The surface that the binder covered combined one face of a helix, rich in arginine and alanine and carrying a tryptophan, with a largely hydrophobic strand beside it. It belonged to an AMP-binding protein from Gammaproteobacteria, shown here as what may be a single domain. The binder was a nanobody, numbered sequentially along its chain. Every structure, and every gain, loss or tie described here, was computed rather than measured.

Target sequence: MVTANRLPLEVFFEREKRHPQRRYLVQPIGGGRVEELSWGEVGDQARRAAAWLRSLDLPAGSRIAIISKNCAHWIVTDLAIWMAGHVSVPLYPNLTAESARQVLEHSESAVVFVGKLDDWPAMAPGVPEGIPTVALAL

Starting nanobody: QVQLVESGGGLVQAGGSLRLSCAASGSISDSYVMGWYRQAPGKQRDFLAVIFDERLPLYADSVKGRFTISRDNAKNTAYLQMNSLKVEDTAVYYCAAIHADVPSTTYWGQGTQVTVSS

Predicted structure:
Amino acid sequence: MVTANRLPLEVFFEREKRHPQRRYLVQPIGGGRVEELSWGEVGDQARRAAAWLRSLDLPAGSRIAIISKNCAHWIVTDLAIWMAGHVSVPLYPNLTAESARQVLEHSESAVVFVGKLDDWPAMAPGVPEGIPTVALAL
Amino acid sequence: QVQLVESGGGLVQAGGSLRLSCAASGSISDSYVMGWYRQAPGKQRDFLAVIFDERLPLYADSVKGRFTISRDNAKNTAYLQMNSLKVEDTAVYYCAAIHADVPSTTYWGQGTQVTVSS
Repeated sequence: MVTANRLPLEVFFEREKRHPQRRYLVQPIGGGRVEELSWGEVGDQARRAAAWLRSLDLPAGSRIAIISKNCAHWIVTDLAIWMAGHVSVPLYPNLTAESARQVLEHSESAVVFVGKLDDWPAMAPGVPEGIPTVALAL
Repeated sequence: QVQLVESGGGLVQAGGSLRLSCAASGSISDSYVMGWYRQAPGKQRDFLAVIFDERLPLYADSVKGRFTISRDNAKNTAYLQMNSLKVEDTAVYYCAAIHADVPSTTYWGQGTQVTVSS
């Protein structure tokens, strides 16, 4: 019998358990160099970030925004948000400050993770005052 | 139960540096996420930084590049190195220990005053 729906977090846990030492994510870091993360390393990073997210005592299903180009740390952050029982709200990395504000206000996002962006200073004024803004790890 | 005591605060001129310490009464292990927060008068407590083990810190965007969090589990101590201080950094600084287990529990220190003069 084919399972019709599997949550991304369930798929992640299955793969992590099966192949913890296998390379999962490769992040270019400039100069032709890459950072490699195994399934286990991604899981460990995500669980630790999830512990921090839980410490904020946000209601279950709170919205947590991510503003970043695609990168390994985006995937780790999504996993952490899901592990903490929350909802990931991805924003396009090239939004204007005004557009970013509209998305953040409409979603009622409680935290903003900021990652790899070409012009974060131009977008930053769009983040509503009082929302924690957290830089993604390298 | 973990009891936390911050130290290293004081008066410093803008552009200066301070190093805060957070001594724990009990053993802090990799089960604890250590963090630093601050609160200026009349404002909400602001997140500054957390560190899970000796790697993988997270920083508030506003302090990334100026502040560095570290921990030494053998000494039961977490640290916050603060460089390029601004008048806006004036606040009471709090250490936190966040137990990673569910349900999560956060222990707070009593705080240490940092005053940055222009």

In the starting model, the binder's F47, V50 and F52 gathered around target W52. Binder Y59 and D61 made backbone hydrogen bonds to the target strand at A135 and T133, while CDR3 lay against target R54 and S55. Each variant was built on the running best and compared with it.

The replacement L56F, in CDR2, came out ahead in the prediction. Leucine had rested against target Q45, and phenylalanine kept that contact while also reaching target H73. The broader ring probably covered this patch better. This variant became the running best.

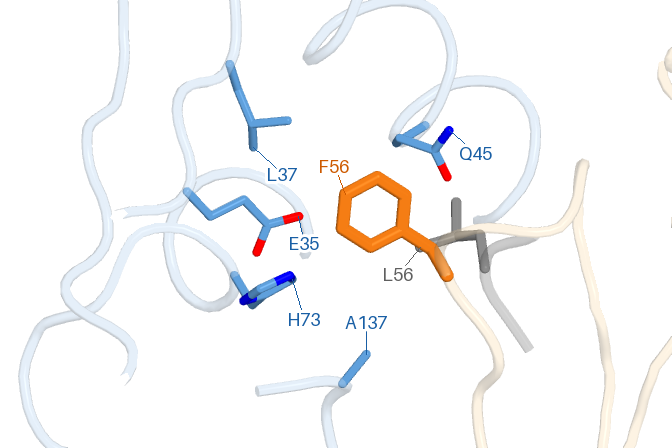
L56F near target Q45 and H73, with the old side chain in gray, the new one in orange and target residues in blue. Dashes in these pictures mark polar contacts in a single prediction; only those that persist from model to model count as bonds in the text.

R55K, also in CDR2, left predicted binding about the same. Arginine had formed salt bridges with target E35 and E41, whereas lysine found no lasting partner, and binder K64 lost its hydrogen bond to the backbone of target L136. The salt bridges apparently added little, as is common when water competes for charged groups. The running best stood.

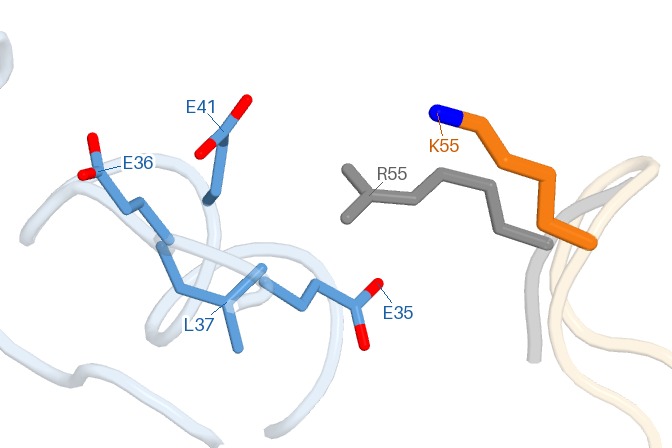
R55K beside target E35 and E41.

The calculation disfavored F56L combined with T106I in CDR3. Leucine still touched target Q45 and H73, and isoleucine settled against target S55, which threonine had only grazed. Binder P103 gained contact with target A51 and R54, but binder A100 lost its backbone hydrogen bond to that arginine. Losing the ring was a plausible cause, given the first variant, although T106I may have contributed. Neither replacement was kept.

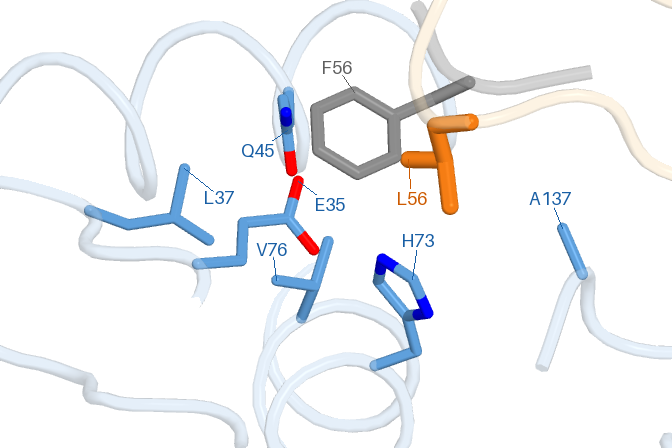
F56L with target Q45, H73 and V76.

Y59T in CDR2, paired with I98E in CDR3, came out behind in the prediction and was dropped. Threonine preserved the backbone hydrogen bond to target A135, and binder L58 gained contact with target F113. Glutamate lay against target A51, where isoleucine had leaned on target S55. Placing a charge beside a nonpolar patch may have been costly, but the two replacements were not tested separately.

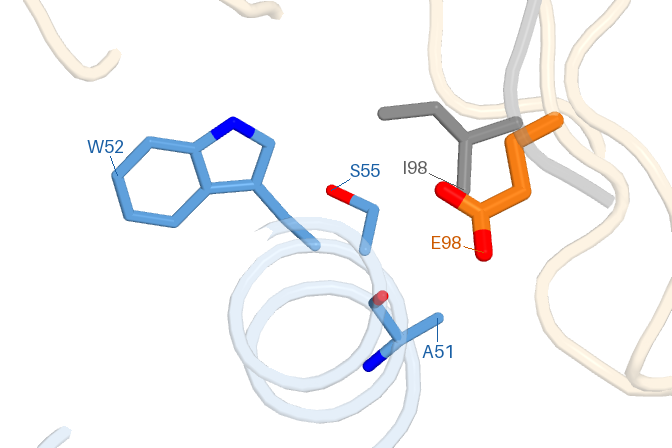
I98E among target A51, W52 and S55.

Two CDR3 replacements, I98V and V102I, together made no clear difference to the calculation. The shorter V98 only brushed target A51 and W52 instead of resting on S55, and I102 gave up valine's contact with target R54. Binder A100 lost its hydrogen bond to that arginine, while binder F52 gained contact with target W52. These shifts may have balanced out, and the running best was unchanged.

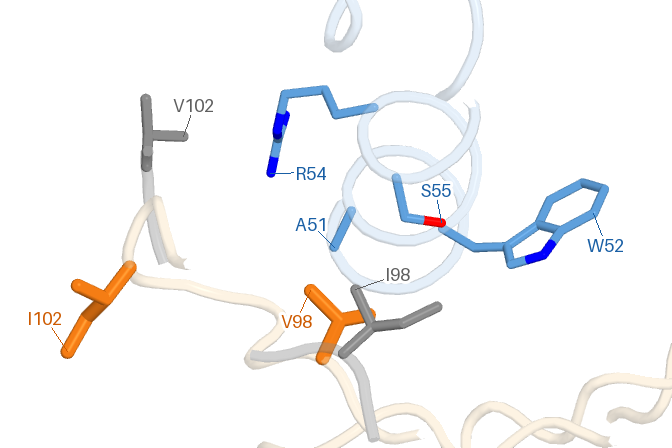
I98V and V102I along target A51, W52, R54 and S55.

S31T in CDR1 was neutral in the prediction and was not adopted. Neither serine nor threonine touched the target consistently, so the extra methyl group presumably had nothing to act on.

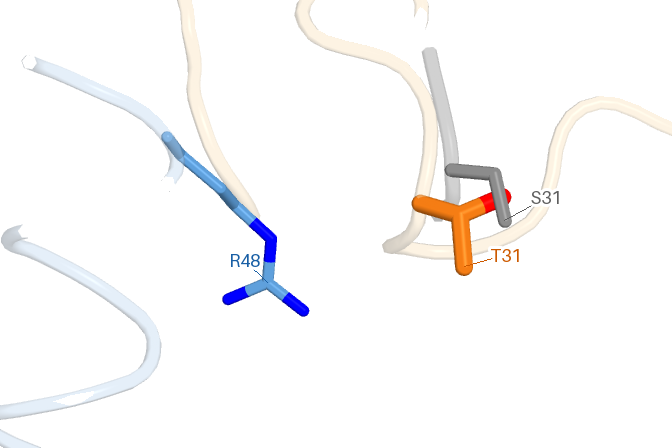
S31T near target R48.

F52Q in CDR2 was predicted to diminish binding. Phenylalanine had lain against target R48 and A49, while glutamine held only R48. Binder D53 also lost a hydrogen bond to target Q45, and binder L58 slipped off target V134. A polar amide seemed a poor match for an alanine methyl and the hydrocarbon stem of an arginine, and phenylalanine stayed.

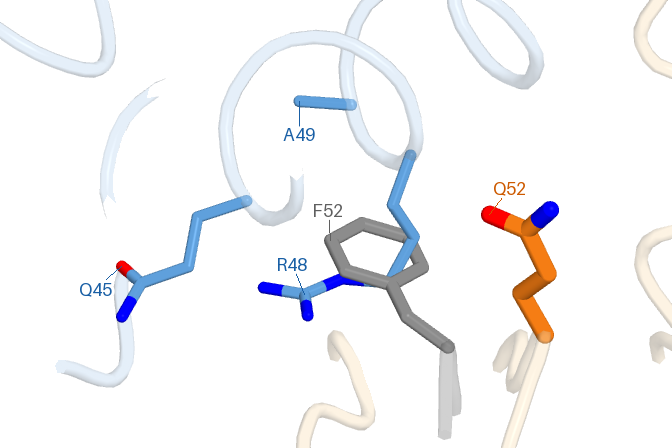
F52Q facing target R48 and A49.

The calculation favored F52L together with R55G. Leucine covered target R48 and A49 as phenylalanine had, so an aromatic ring appeared unnecessary there. Glycine gave up the salt bridges to target E35 and E41. It may have let CDR2 bend more comfortably, but the contacts did not explain the gain, and neither replacement could be credited alone. Both entered the running best.

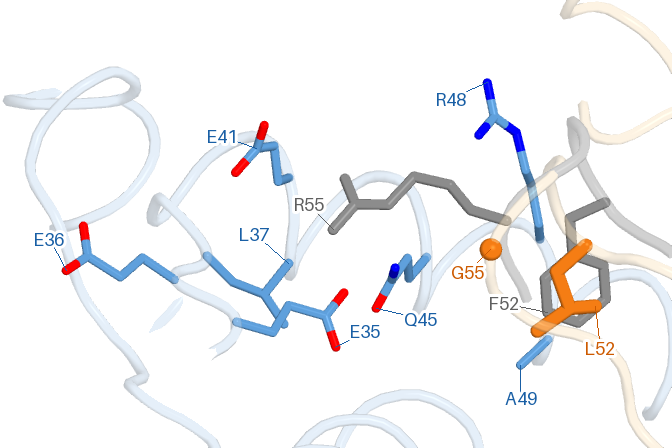
F52L and R55G with target E35, E41, R48 and A49.

L58R in CDR2 came out far behind in the prediction and was discarded. Leucine had nestled among target W52, V134 and L136, whereas the arginine variant could not be placed on the target with confidence. The likely difficulty was burying a long, charged side chain in a hydrophobic site.

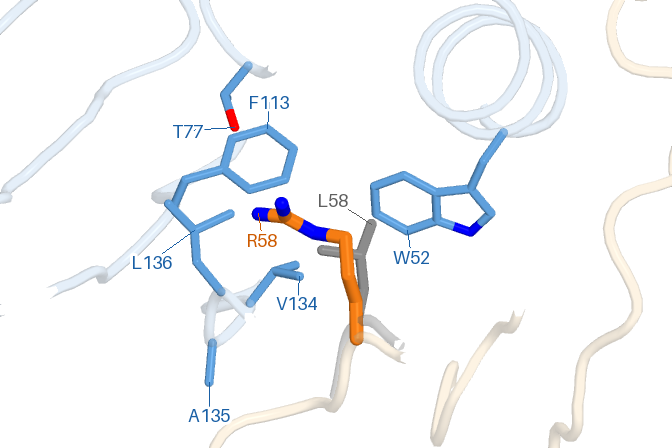
L58R laid onto the earlier design's pose, with target W52, F113, V134 and L136.

Y59V with the CDR3 replacement A100V was predicted to boost binding. Binder V59 retained the hydrogen bond to target A135, which relies on backbone atoms. Alanine at 100 had only skimmed the helix, but valine pressed against target R47 and made a backbone hydrogen bond to target R54. Binder L52 gained a backbone hydrogen bond to target R48 and binder D53 leaned on target Q45, although binder L58 left target L136. A snugger fit along the helix may explain the gain, which belonged to the pair. This variant became the running best.

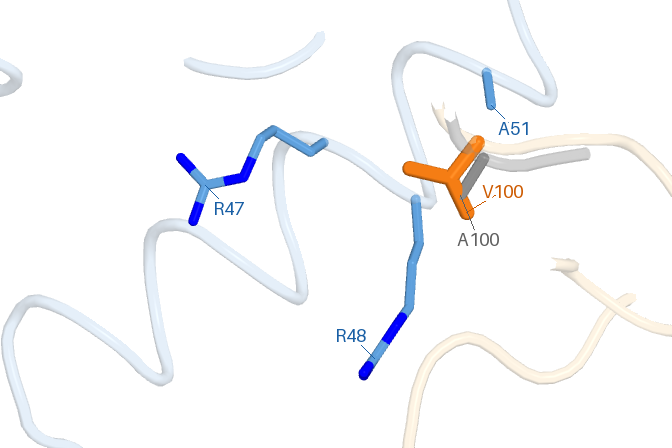
A100V beside target R47, R48 and A51.

F56N combined with I98L was strongly disfavored by the calculation. Binder F56 had covered target Q45, H73 and V76, and binder I98 had touched target A51, W52 and S55. No reliable arrangement of the complex emerged after the replacements. Exchanging a ring for a small amide was the more drastic change, but leucine's different branching could also have mattered. Both were rejected.

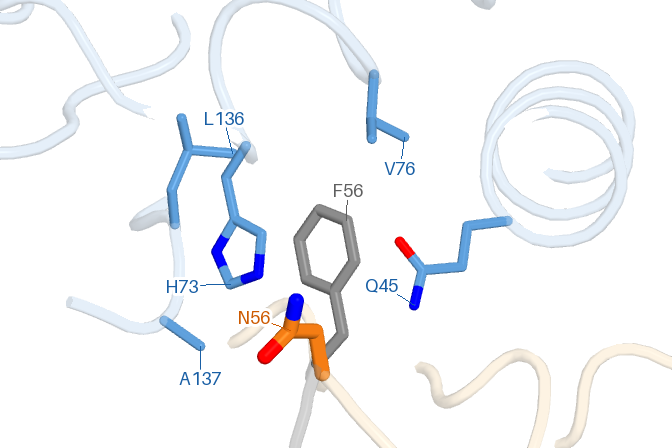
F56N laid onto the earlier design's pose, with target Q45, H73 and V76.

For L52N, predicted binding fell sharply. Leucine had covered target R48 and A49, and with asparagine the binder's position became uncertain. The two side chains are similar in size, so polarity was the likelier problem, in agreement with F52Q. Leucine remained in the running best.

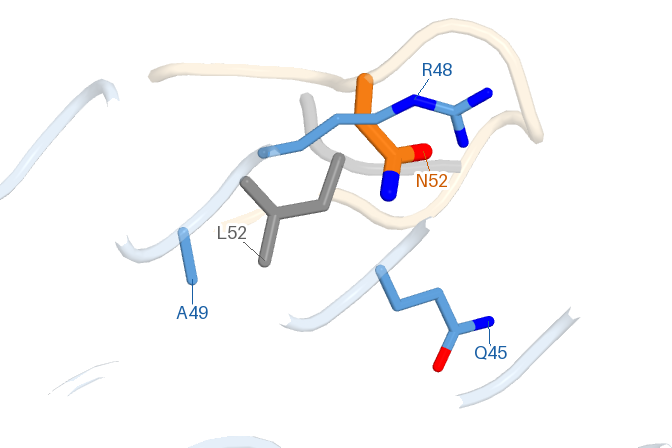
L52N laid onto the earlier design's pose, with target Q45, R48 and A49.

L58P came out behind in the prediction and was set aside. Leucine had spanned target W52, F113 and V134, while proline reached only W52. Binder D30 lost its salt bridge to target R48, binder D53 approached the like-charged target E35, and binder F56 left target Q45 and touched L136. A new hydrogen bond from binder S104 to target R54 did not compensate. Proline probably underfilled the site and may have distorted the backbone.

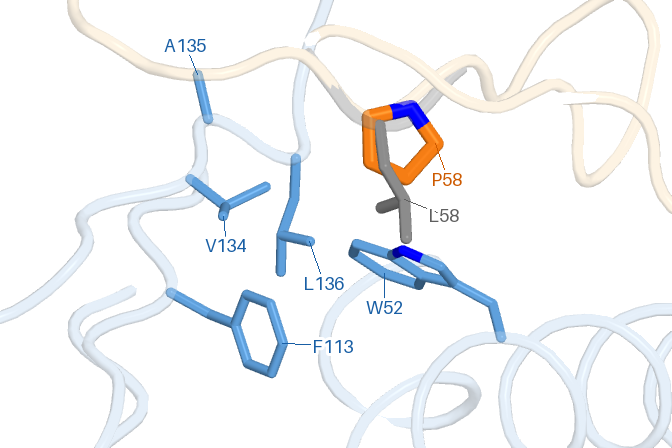
L58P with target W52, F113 and V134.

The calculation also disfavored D53L in CDR2 together with I98F. Leucine touched target Q45 and R48 but could not reproduce aspartate's hydrogen bond to Q45. Phenylalanine kept target W52 and S55 but lost A51. Binder D30 exchanged its salt bridge with target R48 for a backbone hydrogen bond, binder Y37 hydrogen-bonded to target W52, and binder V100 met R48. Either lost polar pairing or excess bulk could have outweighed these additions, and neither replacement was retained.

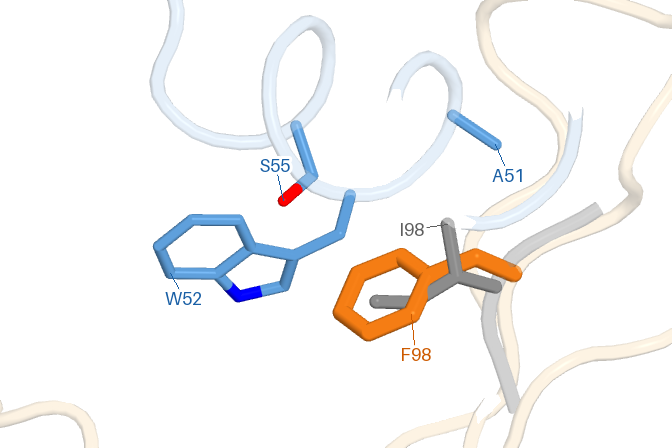
I98F against target A51, W52 and S55.

With D30N in CDR1, the prediction hardly moved. Aspartate's salt bridge to target R48 gave way to a glancing contact, suggesting that this charge pair was dispensable. The running best kept aspartate.

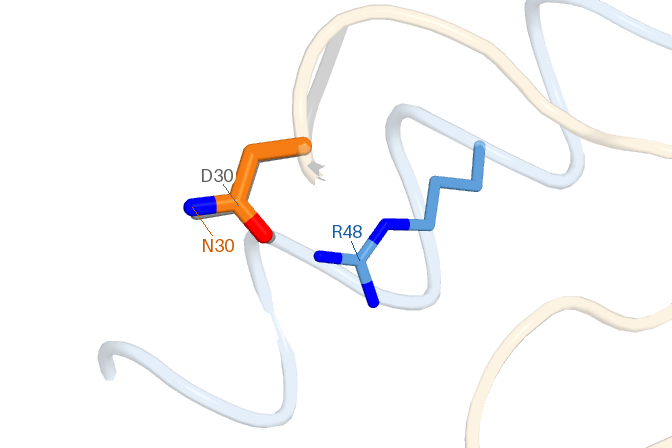
D30N next to target R48.

L52I came out level in the prediction and was not taken up. Isoleucine preserved leucine's contacts with target R48 and A49, including the backbone hydrogen bond, and also touched target Q45. The site seemed to accept either hydrophobic shape.

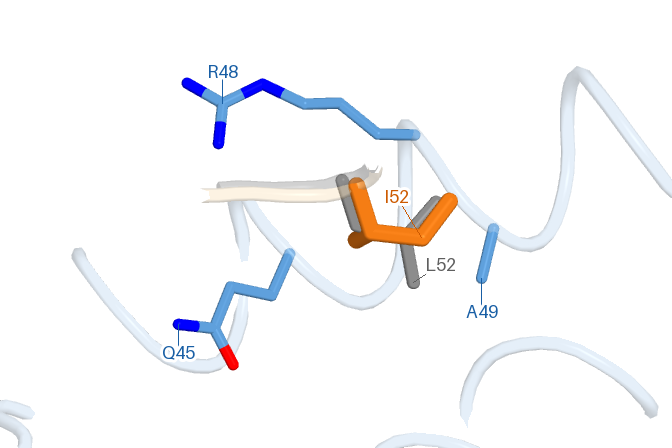
L52I with target Q45, R48 and A49.

The best design overall therefore carried F52L, R55G, F56 in place of leucine, Y59V and A100V. It came out far ahead of the start in the prediction, with a confidently modelled interface.

Final nanobody: QVQLVESGGGLVQAGGSLRLSCAASGSISDSYVMGWYRQAPGKQRDFLAVILDEGFPLVADSVKGRFTISRDNAKNTAYLQMNSLKVEDTAVYYCAAIHVDVPSTTYWGQGTQVTVSS

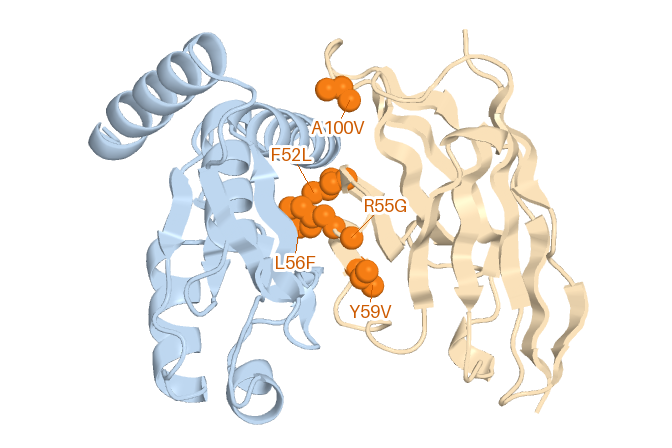
The final complex, with the target in pale blue, the binder in pale orange and the side chains that differ from the start as orange spheres.

For this target, the predictions favored a hydrophobic CDR2: leucine or isoleucine at binder position 52 over target R48 and A49, phenylalanine at 56 over target Q45, H73 and V76, and leucine at 58 among target W52, F113 and V134. Binder V59 and D61 held the target strand through backbone hydrogen bonds. In CDR3, the favored design placed isoleucine at 98 and valine at 100 against the helix, although these positions were only changed alongside others. The salt bridges from binder positions 30 and 55 appeared optional. The predictions argued against polar amides at 52 and arginine or proline at 58, and less certainly against a small polar residue at 56, loss of aspartate at 53, and a charged or bulky side chain at 98.